Substitutions in an antibody Fv directed at a cupin domain

A histidine on a strand near the N-terminus marks the site examined on this target, a cupin type-2 domain-containing protein. The binder is an antibody Fv. All structures and outcomes here are model predictions, not experimental results.

Target sequence: MVSLQSLDDLEGEPHAELFPGEEPQTIRLSLDEGEEIAPHQHPDRQIVFHQLSGAVDVTLGEETYELSPGDVARFDGDQYVSPKARSDSEALLVLAPREE

Starting Fv: VH: EVQLQESGPSLVKPSQTLSLTCSVTGDSITSDSSSWIRKFPGNKLEYMGYISVKGKTYYHPSLKSRISITRDTSKNQYYLQLNSVTTEDTATYYCARQYDDYWGQGTSVTVSS VL: DIVLTQSPATLSVTPGDSVSLSCRASQSVLEMLHWYQQKSHESPRLLIKYGSQLASGIPSRFSGSGSGTDFTLSINSVETEDFGMYFCQQTYNPPYTFGGGTKLEIK

Here is the predicted structure of the unmutated complex.
């Protein structure tokens, strides 16, 4: 059985959940140019951040990484993360349960 | 230590503009998002809007036609302007920061003839 | 708008009791749910951020749990200074919304 969702059909910004109530949590992140989300954690999660359009600076702790379309980052949710859009941006985030 | 203090009138007549100032000491207003929250009689809280570190504003949809949040970085102050008030705007108004949880003590505003 | 429903509306306890307060969101807010305390004539004070992170200066008898739609604030061994209002707030998507509150009062 497959759950299928189109990103363009989702409602909600900056966050839209693709498969509500299902693991792994899967989120479309939409940010307007200059918009950022304050530093925060996702405890007990591994995060895959797939940049789809636009450019985003992702700050992890004290380090900042620029993601361009097609870039994929994987990081521990126990770090403080703060994305900031350099341009109107979309990304796909998967927040998977951390094994240990 | 960071401190926020609301100031402005305690009584405003219907149809007038409510203008409030948040004065911030101990840190720059450009270090965090600057927000306004109000508490109605009956303990209901409403997030009215913010001005971001970069100066972008967000307003609650129900207020968007009559609210303005601005700032003056040289005075380290930010401002709420709410046009065309009614008695339903009677509330305690707070200024607050997002990242490090500093709130002003609140200022009570009554809208009455 | 994301609706936050807090229960119970009022909770009457004796100092020393342990309690749990509930906040349920109308849709997932991930971990972007925060808990505030507000005593009479005071500003709200942040207790728990992002579901479970204890805010600076808050006693360890406060704890938060939950993610998605169901969140709990727990107070282990209530003290007399803990009586007052408790609100949850989501910052997942604007408009950011608050719950209707739970009043913690002395029995």
């Amino acid at each position: 059985m497959v759950s299928l969702q189109s990103l363009d059909d989702l409602e909600g910004e900056p966050h839209a959940e693709l498969f509500p109530g299902e693991e792994p949590q899967t989120i479309r992140l939409s940010l307007d140019e200059g918009e950022e989300i304050a530093p925060h954690q996702h405890p007990d999660r591994q995060i895959v951040f797939h940049q789809l359009s636009g450019a985003v600076d992702v700050t992890l702790g004290e380090e900042t990484y620029e993601l361009s379309p097609g870039d994929v980052a994987r990081f521990d949710g126990d770090q403080y993360v703060s994305p900031k859009a350099r341009s109107d941006s979309e990304a796909l985030l998967v927040l998977a349960p951390r094994e240990e | 230590e960071v401190q926020l203090q609301e100031s402005g009138p305690s009584l405003v007549k219907p149809s007038q503009t409510l203008s409030l100032t948040c004065s911030v000491t101990g840190d720059s207003i450009t270090s965090d998002s600057s927000s306004w929250i109000r508490k109605f009689p009956g303990n209901k809280l409403e997030y009215m809007g913010y001005i971001s570190v970069k100066g972008k504003t967000y307003y609650h949809p129900s207020l968007k036609s009559r609210i303005s949040i601005t700032r003056d970085t040289s005075k380290n102050q930010y401002y709420l302007q709410l046009n065309s008030v009614t008695t339903e705007d009677t509330a305690t108004y707070y200024c607050a920061r997002q990242y490090d949880d500093y709130w002003g003590q609140g200022t009570s505003v009554t809208v009455s003839s | 708008d994301i609706v936050l429903t807090q229960s119970p509306a009022t909770l009457s306890v004796t100092p020393g009791d342990s309690v749990s307060l509930s906040c349920r969101a109308s849709q997932s807010v991930l971990e972007m749910l925060h808990w505030y305390q507000q005593k009479s004539h005071e500003s709200p004070r942040l207790l728990i951020k992002y579901g479970s992170q204890l805010a600076s200066g808050i006693p360890s008898r406060f704890s938060g749990s939950g993610s998605g739609t169901d969140f709990t604030l727990s107070i282990n061994s209530v003290e007399t200074e803990d009586f007052g209002m408790y609100f949850c707030q989501q910052t997942y998507n604007p408009p950011y919304t608050f719950g209707g509150g739970t009043k913690l009062e002395i029995k």

The prefixes H: and L: denote the binder's heavy and light chains, each numbered sequentially rather than by an antibody scheme. Unprefixed residues belong to the target. The histidine, H15, initially lies against L:M32, L:Y92 and L:N93, while H:Y99 reaches E36, A38 and P39. Each design is built on the running best and compared with it.

Bearing L:L30→H in CDR-L1 and L:Y92→H in CDR-L3, the binder is predicted to bind much less strongly. The leucine rests against I27, and the tyrosine covers H15 and hydrogen-bonds to it through its backbone. The new design has no reliable placement. More polar rings may suit these contacts poorly, but the two effects cannot be separated.

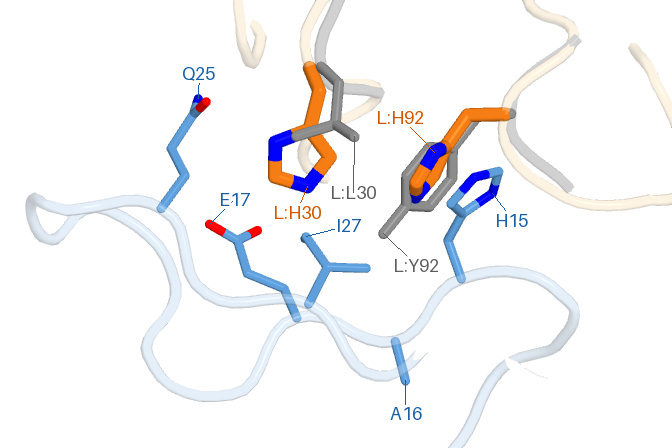
L:L30→H and L:Y92→H overlaid on the earlier pose near H15, E17 and I27, with old side chains gray, new ones orange and target residues blue. Only one of the repeated predictions is pictured each time, with dashes for its possible hydrogen bonds; the text follows the consensus of the predictions, so the two can differ.

If the binder undergoes L:M32→T in CDR-L1, its complex is expected to form far less readily. Methionine lies against both H15 and H40, whereas the threonine design finds no dependable pose. A short, branched side chain probably lacks the reach to fill this space.

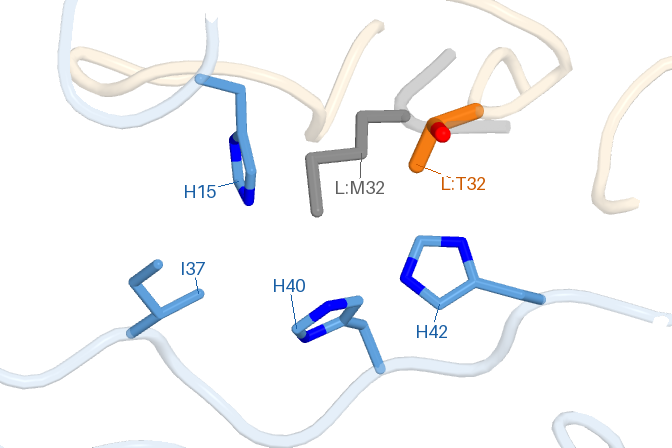
L:M32→T with H15, I37, H40 and H42.

Combining L:Y92→F with L:N93→S renders the binder much less potent in the prediction. The asparagine, also in CDR-L3, lies along E13, P14 and H15 and hydrogen-bonds to the backbone and side chain of H15. The modelled placement becomes uncertain, and this pair alone cannot show whether the missing hydroxyl or the missing amide matters.

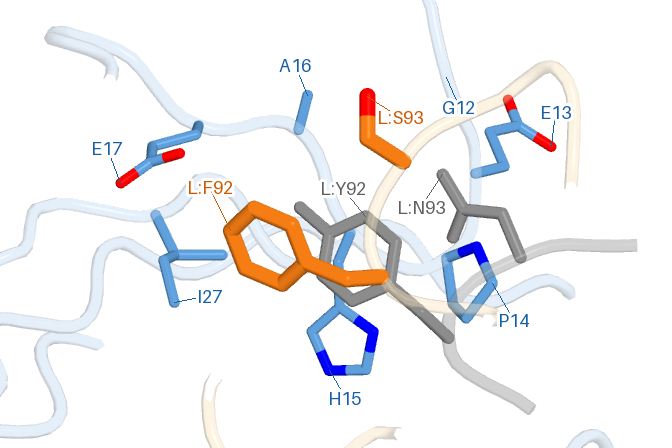
L:Y92→F and L:N93→S beside E13, P14, H15 and E17.

With L:L30→H and L:N93→T, the binder is computed to bind far more weakly. The substitutions alter both the I27 contact and the amide that bonds to H15, and no trustworthy pose emerges. Either could be responsible, so the starting Fv remains the running best.

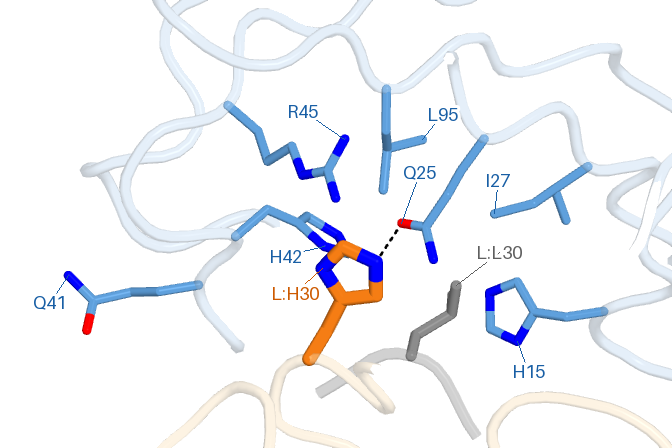
L:L30→H among Q25, I27, H42 and L95.

If the binder undergoes H:S33→F in CDR-H1, its complex is predicted to form more readily. Serine makes no lasting contact, but the phenyl ring lies across E36, I37 and A38, apparently filling vacant space over this loop. Elsewhere, H:S52 gains a hydrogen bond to E36, H:Q98 meets A38, and L:Y92 bonds to the E17 backbone. This design becomes the running best.

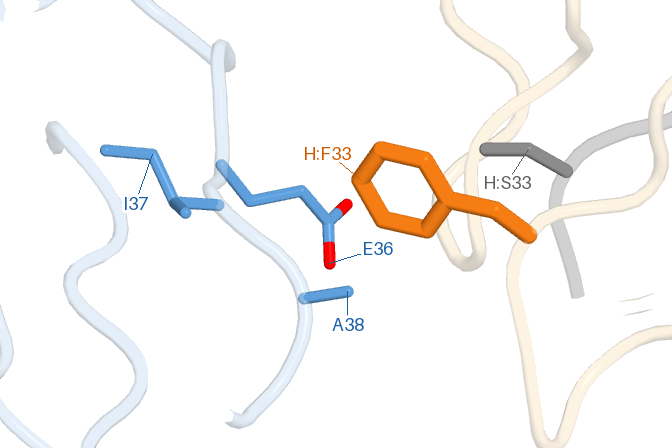
H:S33→F with E36, I37 and A38.

L:E31→Y renders the binder far less potent, as modelled. In the running best, this CDR-L1 glutamate hydrogen-bonds to Q25 and forms a salt bridge with R45. The tyrosine design cannot be placed with confidence, plausibly because a bulky neutral ring cannot replace a carboxylate facing arginine.

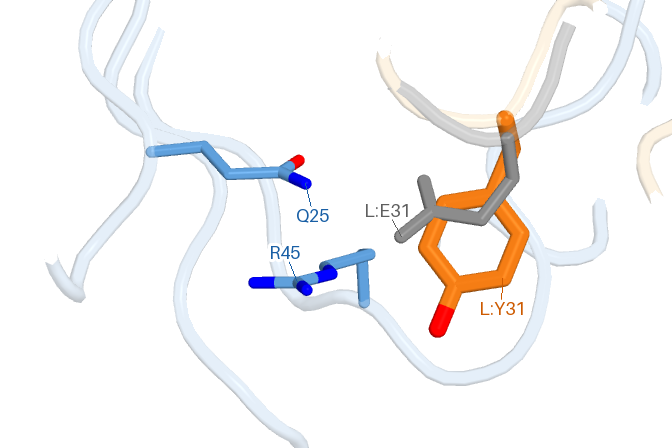
L:E31→Y overlaid on the earlier pose beside Q25 and R45.

Bearing L:L30→F, the binder is expected to bind much less strongly. Leucine fits against Q25 and I27, while phenylalanine yields no settled pose. Since both are nonpolar, the position seems to select for size and shape, a reading consistent with the histidine designs.

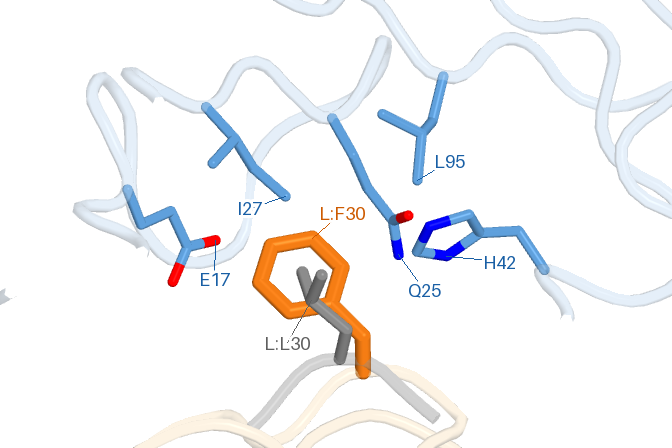
L:L30→F among E17, Q25, I27, H42 and L95.

If the binder undergoes H:V53→I in CDR-H2 and H:Y99→P in CDR-H3, the predicted complex forms more readily. Valine only grazes E36, whereas the longer isoleucine reaches P39. Proline gives up the tyrosine's contacts with P39 and Y80, so nonpolar cover of P39 passes between loops. H:K56 also meets G34 and L:N93 meets P14, while H:Q98 leaves A38. Neither substitution can be credited separately, and both enter the running best.

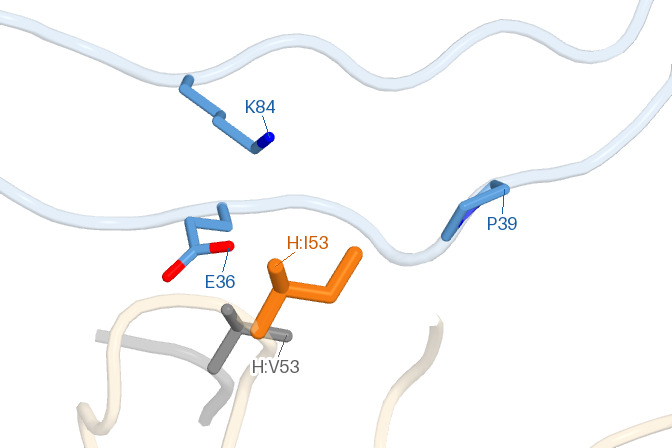
H:V53→I with E36, P39 and K84.

L:N93→S alone renders the binder much less potent by prediction. Serine bonds only to the E13 backbone, abandoning the asparagine's hydrogen bonds to H15, and L:Y92 loses its bond to E17. The shorter side chain apparently cannot take over the amide's role, which could also account for the earlier result with L:Y92→F and L:N93→S.

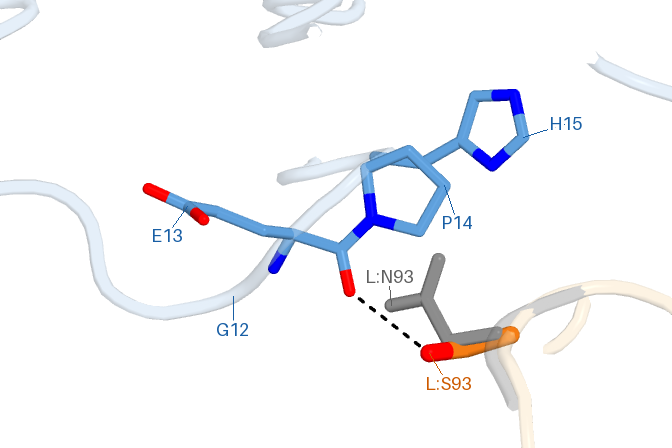
L:N93→S beside G12, E13, P14 and H15.

Bearing the framework substitution L:K49→H, the binder has about the same predicted binding strength. Lysine brushes Q41 and Y80, and histidine brushes only Q41. Such marginal contacts probably contribute little, and the running best keeps its lysine.

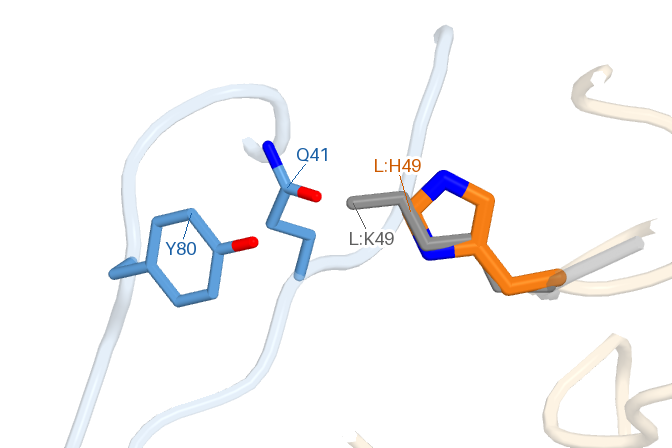
L:K49→H near Q41 and Y80.

If the binder undergoes H:G55→L and L:N93→L, its complex is computed to form far less readily. The CDR-H2 glycine lightly touches E36, but its replacement has no stable contact. L:L93 lies against H15, E17 and I27 in a changed pose, without the hydrogen bonds to H15. Their loss is a plausible cause, though replacing glycine may also strain the heavy-chain loop.

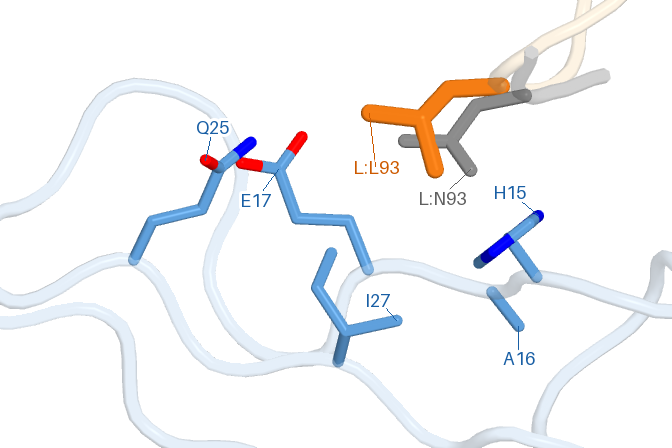
L:N93→L near H15, E17 and I27, with the old binder overlaid on the new pose.

Together, L:Y92→S and L:N93→D render the binder far less potent in the model. Serine removes the ring over H15, and aspartate replaces a hydrogen-bond donor with a negative charge near E13 and E17. Either change might explain why no reliable pose is found.

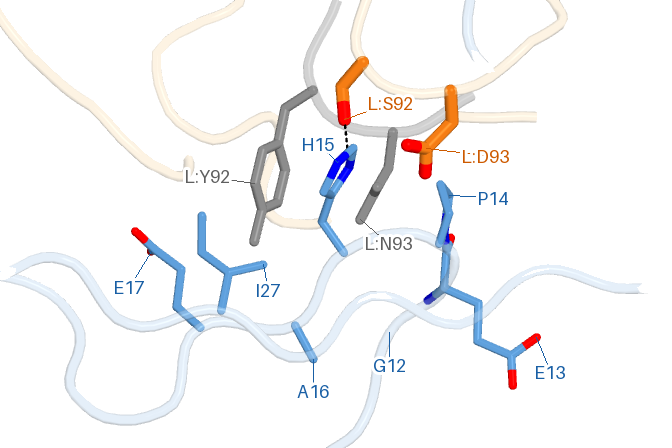
L:Y92→S and L:N93→D beside E13, P14, H15 and E17.

Bearing L:Y50→F in CDR-L2, the binder is predicted to bind less strongly. Phenylalanine keeps the contacts with Q41 and P43 and adds H40, but lacks the tyrosine's hydrogen bond to the Q41 backbone. L:K49 gains a bond to Y80, while L:L30 leaves E17 and L:N93 fits less closely against H15. The hydroxyl appears to be worth more than the new contacts.

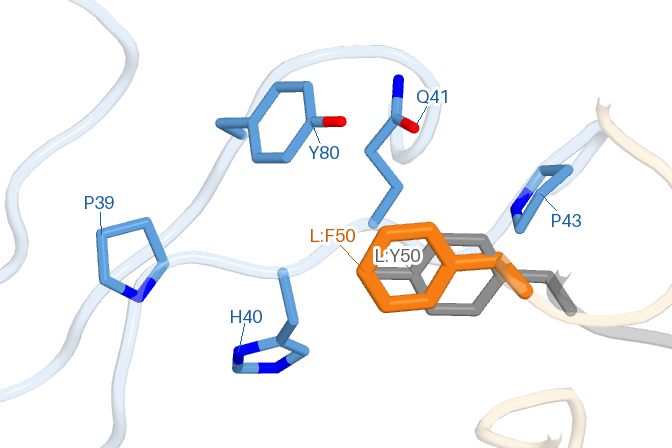
L:Y50→F with H40, Q41, P43 and Y80.

If the binder undergoes H:F33→V and L:E31→Q, its complex is expected to form much less readily. Valine loses the ring's hold on E36, I37 and A38, and neutral glutamine only skims Q25 and R45, without the hydrogen bond or salt bridge. H:I53 also leaves P39, and H:K54 leaves E36. Both chains lose contacts, so the cost cannot be apportioned.

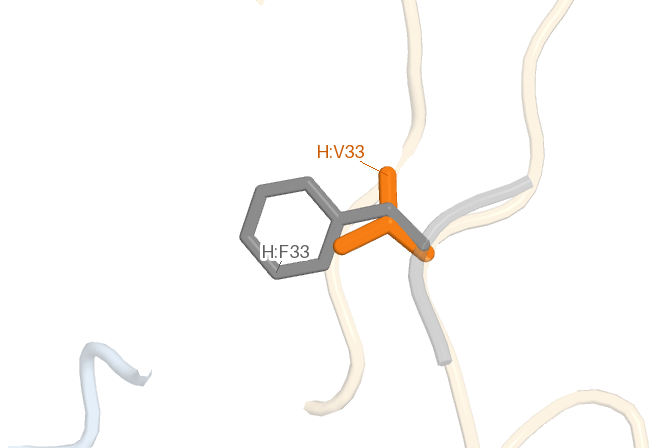
H:F33→V with the old binder overlaid on the new pose and no target residue near enough to draw.

Pairing H:F33→S with L:Y92→L renders the binder much less potent, as computed. Serine reverses the earlier gain over E36 to A38, and leucine removes the aromatic face against H15 and the hydroxyl available to E17. The placement is uncertain, and leucine's own effect remains unknown.

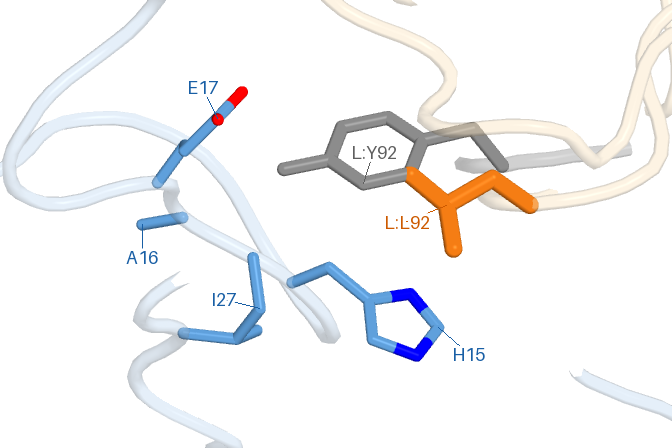
L:Y92→L overlaid on the earlier pose near H15, E17 and I27.

Bearing H:K54→V in CDR-H2 and L:Y92→F, the binder is predicted to bind more strongly. Valine retains the backbone hydrogen bond to E36 and the contacts with E36 and K84, while removing a positive charge beside K84. Phenylalanine keeps its backbone bond and ring contact with H15, and trades the E17 hydrogen bond for contact with I27. L:N93 loses P14. Reduced repulsion or a better nonpolar fit could explain the gain, and both substitutions join the running best.

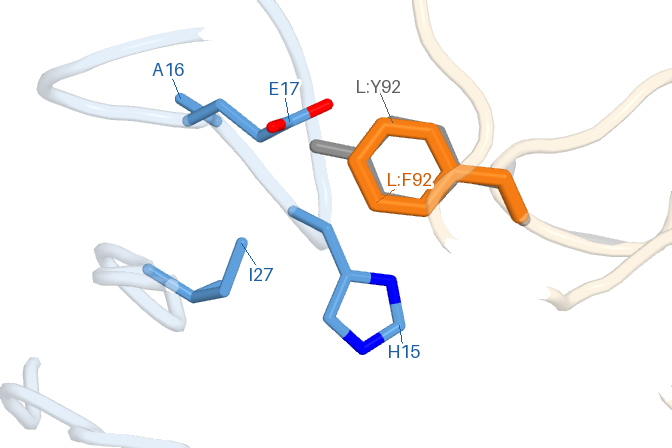
L:Y92→F with H15, A16, E17 and I27.

If the binder undergoes H:D32→W in CDR-H1 and L:L30→F, the modelled complex forms far less readily. Aspartate scarcely reaches A38 and P39, whereas tryptophan lies against P39 and Y80. Phenylalanine keeps Q25 and I27, leaves E17 and extends to H42 and L95. Although L:N93 regains P14, L:E31 loses its bond to Q25 and L:F92 loses I27. The ring at L:30 may displace its neighbors, in keeping with its earlier result alone, while tryptophan's effect is unresolved.

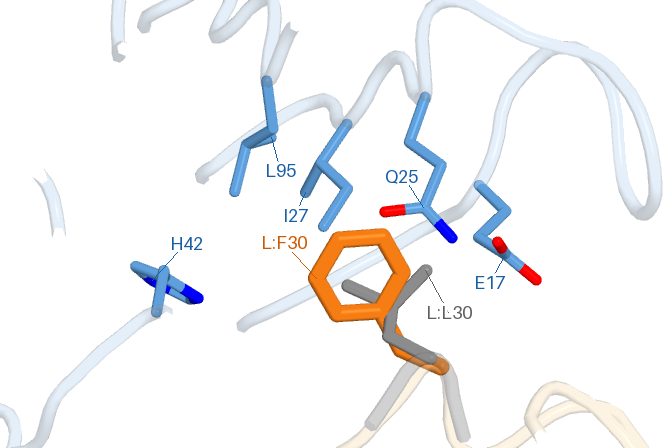
L:L30→F with E17, Q25, I27, H42 and L95.

Combining H:V54→D with L:N93→Y renders the binder far less potent in the prediction. Aspartate keeps the backbone bond to E36 and forms a salt bridge with K84, but sits close to the like charge of E36. Tyrosine lies against G12 and E13 instead of bonding to H15, and L:F92 loses I27. The loss of the H15 bonds fits the other results at L:93, though repulsion may contribute.

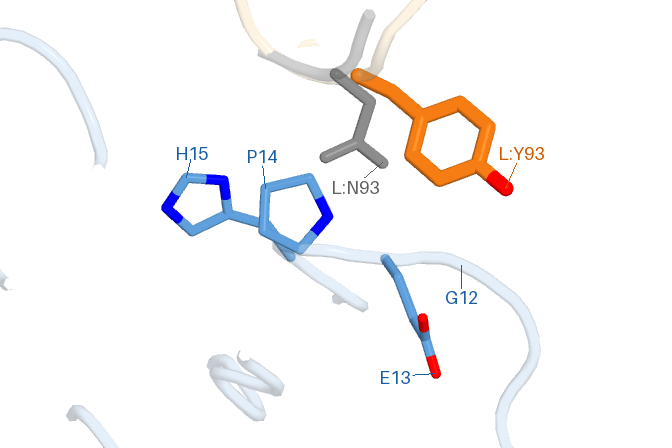
L:N93→Y beside G12, E13, P14 and H15.

The best design overall carries H:S33→F, H:V53→I, H:K54→V, H:Y99→P and L:Y92→F. It is predicted to bind far better than the starting Fv, with a confidently modelled interface.

Final Fv: VH: EVQLQESGPSLVKPSQTLSLTCSVTGDSITSDFSSWIRKFPGNKLEYMGYISIVGKTYYHPSLKSRISITRDTSKNQYYLQLNSVTTEDTATYYCARQPDDYWGQGTSVTVSS VL: DIVLTQSPATLSVTPGDSVSLSCRASQSVLEMLHWYQQKSHESPRLLIKYGSQLASGIPSRFSGSGSGTDFTLSINSVETEDFGMYFCQQTFNPPYTFGGGTKLEIK

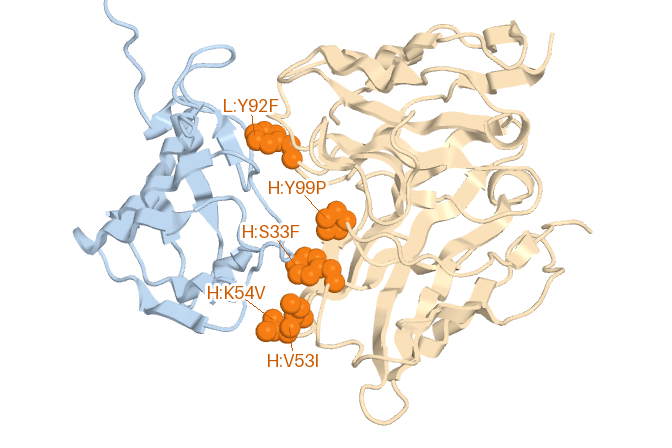
The final complex, with the target pale blue, the binder pale orange and side chains that differ from the start shown as orange spheres.

On the light chain, the predictions favor asparagine at L:93 to hydrogen-bond with H15, and a phenyl or phenol ring at L:92 against the same histidine. They favor leucine at L:30 against Q25 and I27, glutamate at L:31 for Q25 and R45, and the long methionine at L:32, which lies against H42 in the final design. Tyrosine at L:50 supplies a hydroxyl for the Q41 backbone.

On the heavy chain, they favor phenylalanine at H:33 across E36, I37 and A38, with H:S52 and the backbone of H:53 and H:54 bonding to E36. Isoleucine at H:53, valine at H:54 and proline at H:99 suit this arrangement, although each was introduced as part of a pair. The changes to avoid are replacing the L:93 amide, placing a ring at L:30, removing the charge at L:31, shortening L:32 and dropping the L:50 hydroxyl.